Editing a minibinder against cleavage and polyadenylation specificity factor subunit 5

The target is cleavage and polyadenylation specificity factor subunit 5.

Target sequence: MSVVPPNRSQTGWPRGVNQFGMREEFDKIGMRRTVEGVLIVHEHRLPHVLLLQLGTTFFKLPGGELNPGEDEVEGLKRLMTEILGRQDGVLQDWVIDDCIGNWWRPNFEPPQYPYIPAHITKPKEHKKLFLVQLQEKALFAVPKNYKLVAAPLFELYDNAPGYGPIISSLPQLLSRFNFIYN

Starting binder sequence: LGTVRIERAKDNTYSRLHFRMMRLMRRLGVSLEDVRRFFEFLDQIPSKEDKIRFLREEIARFEEELRRRQ

All structures and effects on binding described here are predicted by computer rather than measured.

The first variant makes the edit D11->R in a binder loop, where the backbone of D11 hydrogen-bonds to target N178. It ranks about level with the starting design, which remains the template, the best design so far and the one that receives the next edit. The arginine only grazes target S175. The bond to N178 goes, but binder T13 gains bonds to the S175 backbone, so losses and gains may cancel.

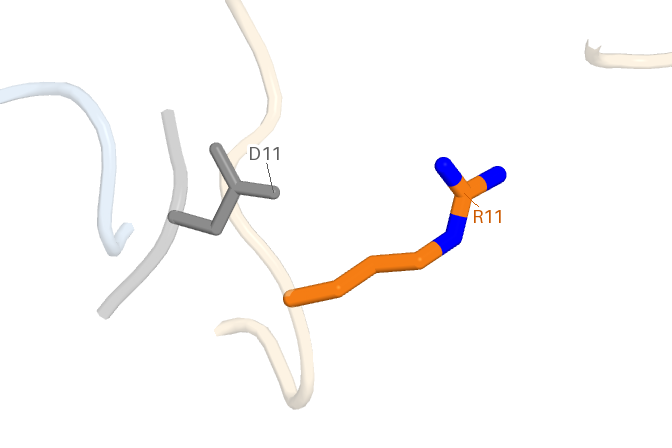
The binder edit D11->R, with the old side chain in gray and the new one in orange; target residues, blue in close-ups, are too distant to be drawn here. Each close-up shows one of several predicted models, with close polar atoms joined by dashes; the text counts only contacts that most of the models share.

The next variant combines V4->A in the binder's strand with L32->F in its second helix. V4 lies against target I40, V41, H42, F179 and Y181, while L32 touches target F154 and E155. The pair is predicted to improve binding, and this variant becomes the template. A4 keeps only Y181, whereas F32 rests against target L46, P152 and F154. An aromatic ring plausibly covers this hydrophobic patch better than leucine, though the variant cannot separate the two edits.

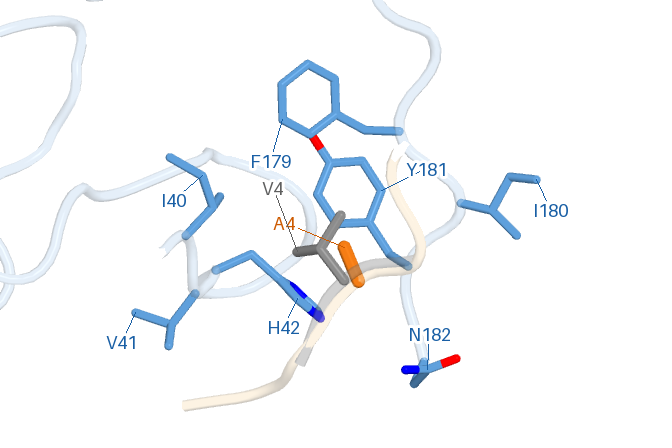
The binder edit V4->A, with target I40, V41, H42, F179 and Y181 among the residues shown.

I6->A in the strand comes together with S15->P in the first helix. Binder I6 sits among target I40, L131, F177 and F179, and binder S15 hydrogen-bonds to the backbone of target S175 and F177. This variant ranks lower and is set aside. A6 no longer reaches I40, and P15 gives up the serine's hydrogen bonds for glancing contact. Either edit could be responsible on this evidence alone.

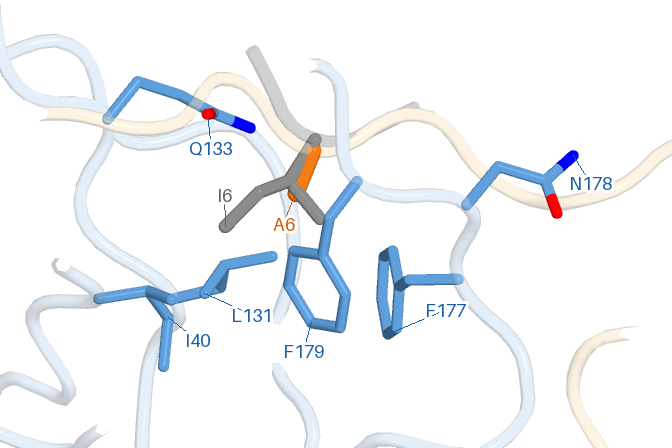
The binder edit I6->A, shown with target I40, L131, F177 and F179.

D43->S changes a residue in the binder's second helix that only brushes target H44 and R45. The variant ranks far lower, and the template stays. The binder can no longer be placed on the target with confidence, so there are no new contacts to interpret. The aspartate's faint contacts do not explain so large a drop.

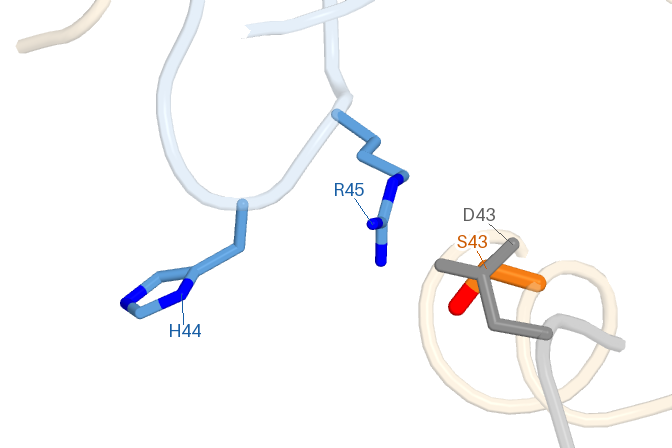
The binder edit D43->S, shown with target H44 and R45.

In the same helix, R36->Q replaces an arginine that leans on target L46. The edit is predicted to impair binding severely on this template and is not kept. No reliable arrangement of the complex emerges, and the old contact with L46 offers little explanation.

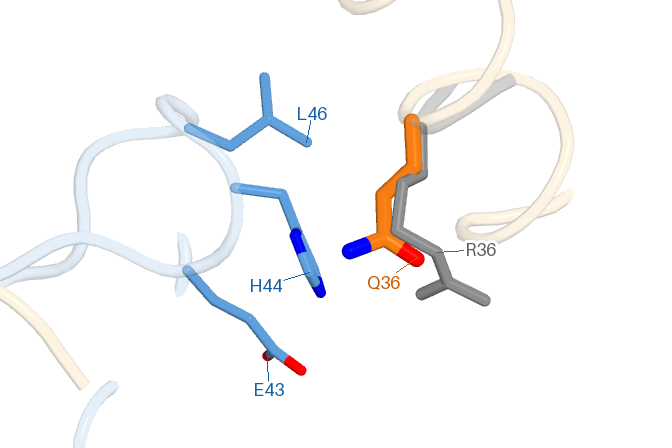
The binder edit R36->Q, shown with target E43, H44 and L46.

N12->P alters the loop before the binder's first helix, where N12 touches target R176 and hydrogen-bonds to its backbone. The variant ranks higher and becomes the template. Proline itself hardly meets R176, but binder A9 gains a backbone hydrogen bond to that residue, and binder F19 and M22 settle against target Y157 and L153, respectively. Proline restricts the backbone, so it may hold the loop in a shape that seats both strand and helix.

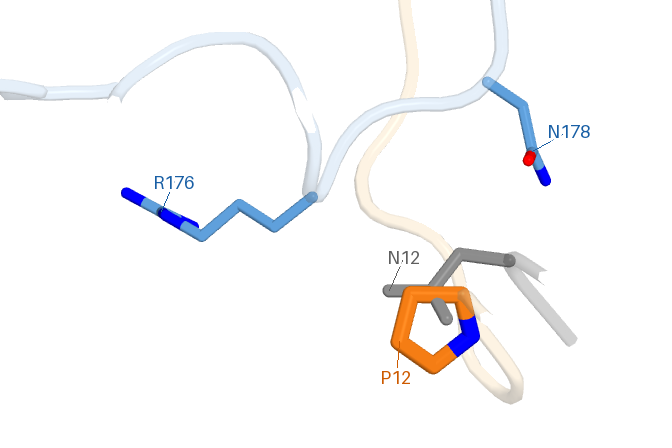
The binder edit N12->P, shown with target R176 and N178.

Next, L1->W at the binder's tip is paired with F19->I in its first helix. L1 touches target E43. F19 nestles among target L153, Y157, P171, L174, S175 and F179, and its backbone hydrogen-bonds to Y157. Together the edits rank far lower, and neither is kept. W1 spreads over target V41, H42, E43, H48 and A150, but I19 retains only Y157, P171 and S175, and binder M22 loses Y157. The likeliest reading is that the shorter, branched isoleucine cannot fill the ring's hydrophobic pocket, although the tryptophan may share the blame.

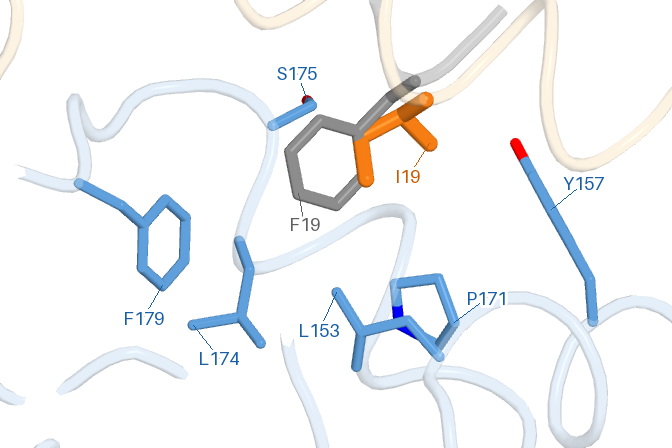
The binder edit F19->I, shown with target L153, Y157, P171, L174, S175 and F179.

Another variant joins R26->K in the first helix with D43->N in the second. Binder R26 lies along target F154, E155 and Y157 and hydrogen-bonds to the Y157 backbone, while binder D43 forms a salt bridge with target R45 in the current template. The combination is predicted to improve binding, so both edits enter the template. K26 still touches F154 and now hydrogen-bonds to the backbone of F154, E155 and Y157, whereas N43 only skims R45. Lysine's compact charged tip may suit the carbonyls exposed at the end of this target helix, but its contribution is not isolated. The salt bridge at binder position 43 appears dispensable here.

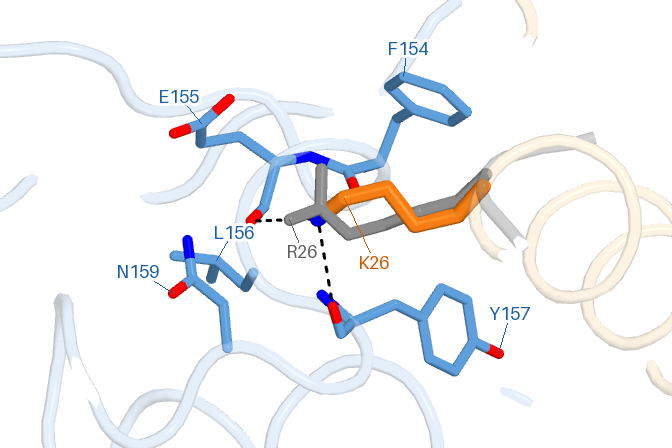
The binder edit R26->K, shown with target F154, E155, L156, Y157 and N159.

E7->P falls in the binder's strand, where E7 pairs backbone to backbone with target N178 and touches target I180. The result ranks far below the template and is discarded. The prediction gives no dependable placement for the binder. Proline lacks an amide hydrogen and fits poorly within a paired strand, so it probably disrupts the pairing with the target.

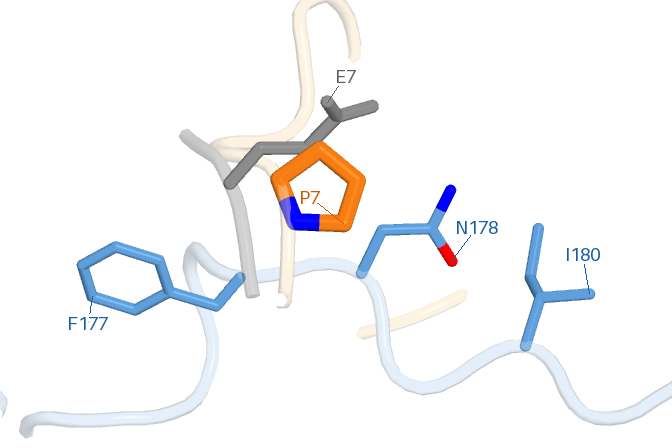
The binder edit E7->P, shown with target F177, N178 and I180.

S15->P now appears alone, again replacing the serine that hydrogen-bonds to the backbone of target S175 and F177. It ranks higher and is carried forward. Binder P15 rests against F177, while binder P12 loses its contact with target R176. Proline is often comfortable near the start of a helix, and its nonpolar ring may suit F177 well enough to outweigh the lost bonds. This points to I6->A as the likely problem in the earlier pair, although the template has changed since then.

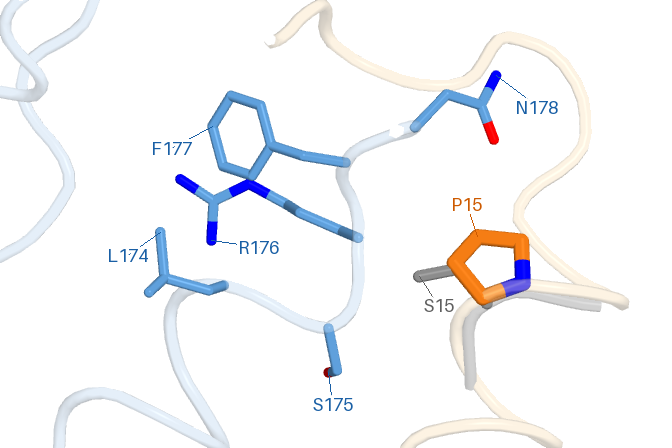
The binder edit S15->P, shown with target L174, S175, R176, F177 and N178.

I6->A is then combined with Q44->S in the second helix. Binder I6 still contacts target I40, L131, F177 and F179, while binder Q44 has no consistent partner on the target. This pair is predicted to impair binding and is dropped. S44 likewise makes no lasting contact, and A6 loses I40. Nearby, binder L1 loses target V41, and binder T3 trades its bond to target H42 for contacts with target L134, Q135 and the E136 backbone. The strand edit seems the likelier cause.

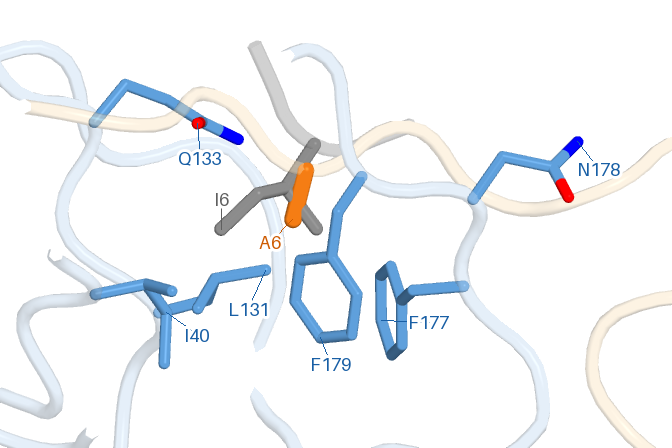
The binder edit I6->A, with target I40, L131, Q133, F177 and F179 around it.

The following variant carries only I6->A, shortening the side chain in that same hydrophobic cluster. It too ranks lower, so the template keeps isoleucine. A6 preserves the backbone hydrogen bond to target Q133 but again misses target I40, and binder F19 loses its contact with target L153 and its bond to target Y157. This edit is enough to cause a decline, probably because alanine underfills the site and lets the binder shift.

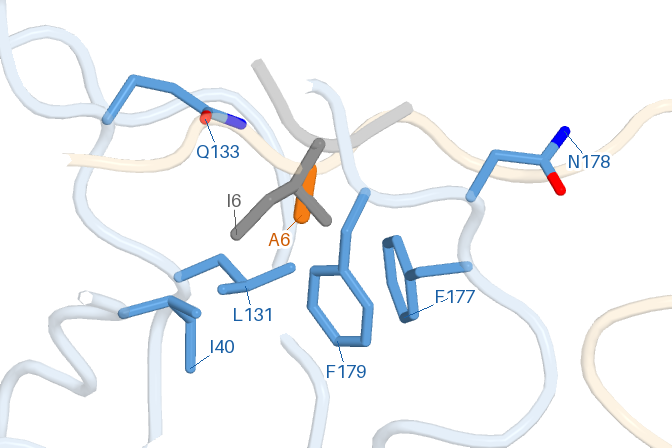
The binder edit I6->A, beside target I40, L131, Q133, F177, N178 and F179.

E33->R and R36->Q both change the binder's second helix. E33 has no stable contact with the target, while R36 now forms a salt bridge with target E43 as well as touching target L46. The ranking is essentially unchanged, and the template stands. R33 finds no steady partner, and Q36 keeps L46 without the salt bridge. The large drop seen earlier with R36->Q does not recur, which suggests that its effect depends on the rest of the binder.

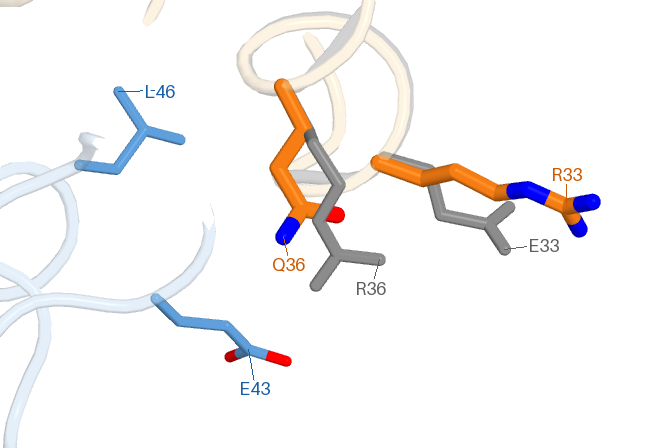
The binder edits R36->Q and E33->R, shown with target E43 and L46.

F32->L restores the starting leucine, alongside V35->A in the same helix. Binder F32 covers target L46, P152 and F154, and binder V35 also meets F154. The variant ranks lower and is not adopted. L32 loses L46, A35 still touches F154, and binder F19 slips away from target L153 and L174. Less bulk around F154 probably loosens the fit of the helices. That agrees with the earlier gain when F32 arrived, though neither variant changes position 32 alone.

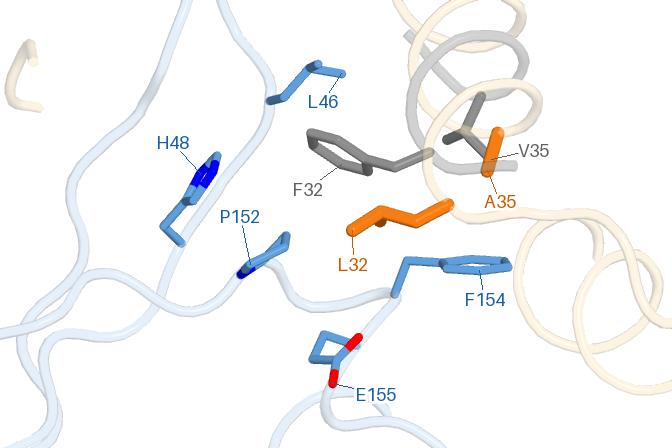
The binder edits F32->L and V35->A, shown with target L46, H48, P152, F154 and E155.

E64->A lies in the binder's third helix, where the glutamate makes no persistent contact with the target. Predicted binding stays about the same, and the edit is not retained. Alanine also has no steady partner, so the position probably matters little to the interface.

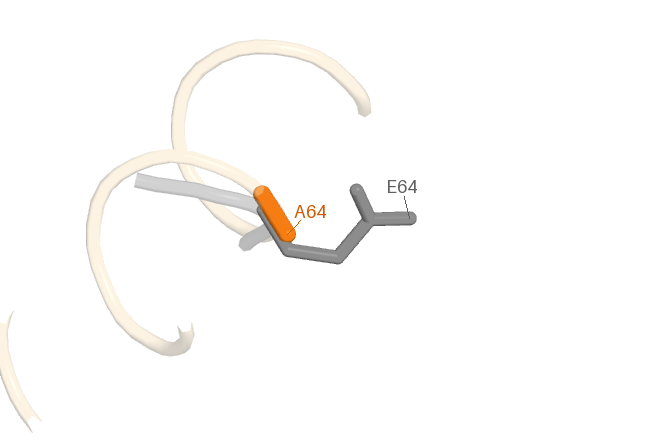
The binder edit E64->A, with no target residue near enough to be drawn.

R36->Q returns by itself, removing the arginine that pairs with target E43 and touches target L46. This time it ranks about even with the template, which is kept. Q36 holds on to L46 and loses the salt bridge. Tolerating glutamine therefore does not require E33->R. The edits adopted since its first appearance may have made the interface more forgiving, though the contacts do not establish this.

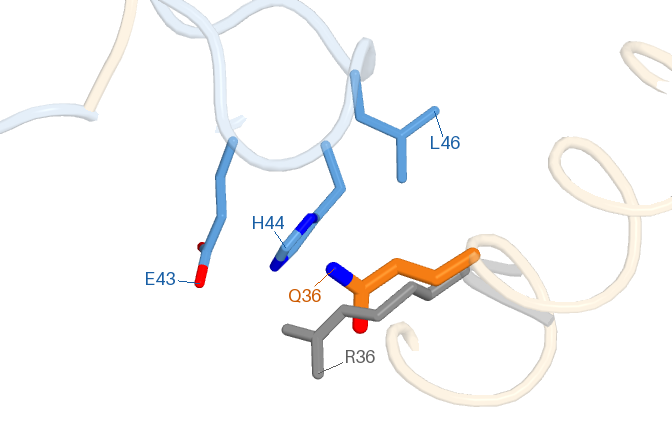
The binder edit R36->Q, beside target E43, H44 and L46.

R36->Q is also paired with Q44->S, changing both the arginine that meets target E43 and L46 and a glutamine with no regular target contact. The variant ranks neither clearly higher nor lower, leaving the template in place. Q36 again touches L46, S44 remains unengaged, and binder R16 gains a backbone hydrogen bond with target S175. The salt bridge to E43 seems to add little in this setting.

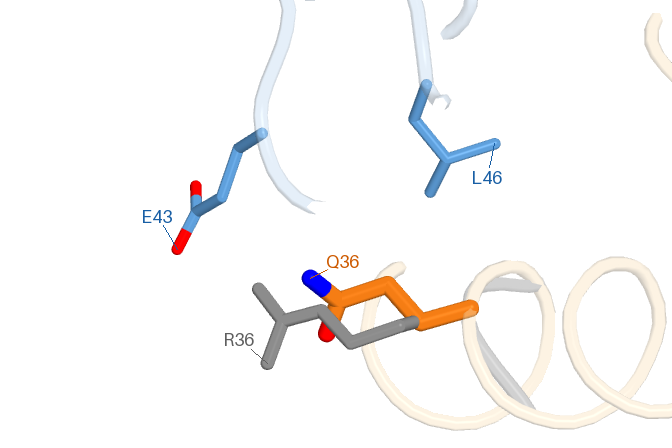
The binder edit R36->Q, shown with target E43 and L46.

The best design overall is the template carrying V4->A, N12->P, S15->P, R26->K, L32->F and D43->N. It ranks far higher than the starting design, and its interface is predicted with confidence.

Final binder sequence: LGTARIERAKDPTYPRLHFRMMRLMKRLGVSFEDVRRFFEFLNQIPSKEDKIRFLREEIARFEEELRRRQ

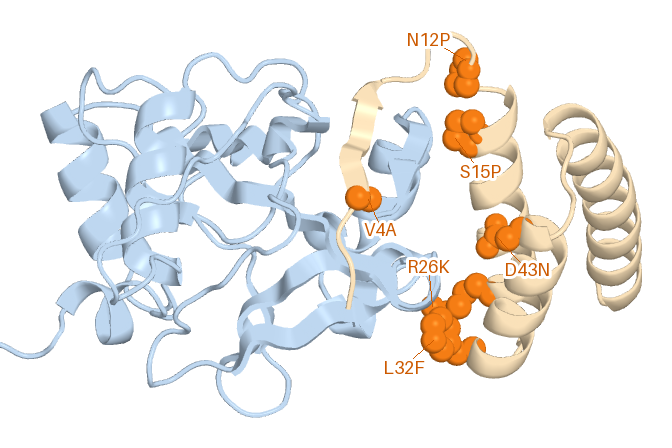
The whole final complex, with the target in pale blue, the binder in pale orange and the side chains that differ from the start as orange spheres.

Against this target, the predictions favor a binder strand whose backbone pairs with target N178, I180 and N182, with a substantial hydrophobic side chain such as isoleucine at binder position 6 reaching target I40. They favor proline at binder positions 12 and 15, even at the cost of hydrogen bonds. Evidence from paired edits also supports phenylalanine at binder position 19 in the pocket around target L153 and L174, phenylalanine at 32 and valine at 35 against target F154, and lysine at 26 facing the backbone of target F154, E155 and Y157.

The predictions disfavor proline at binder position 7, alanine at 6, and the variants that shrink the hydrophobic side chains at 19 or at 32 and 35. Binder position 43 accepts aspartate or asparagine, but serine fares very poorly where it is tried. Arginine is the safer choice at 36, since glutamine is tolerated only on the later template. Edits at binder positions 33, 44 and 64 appear to matter little. Overall, predicted binding seems to rest more on backbone pairing and well-filled hydrophobic sites than on the salt bridges to target E43 and R45.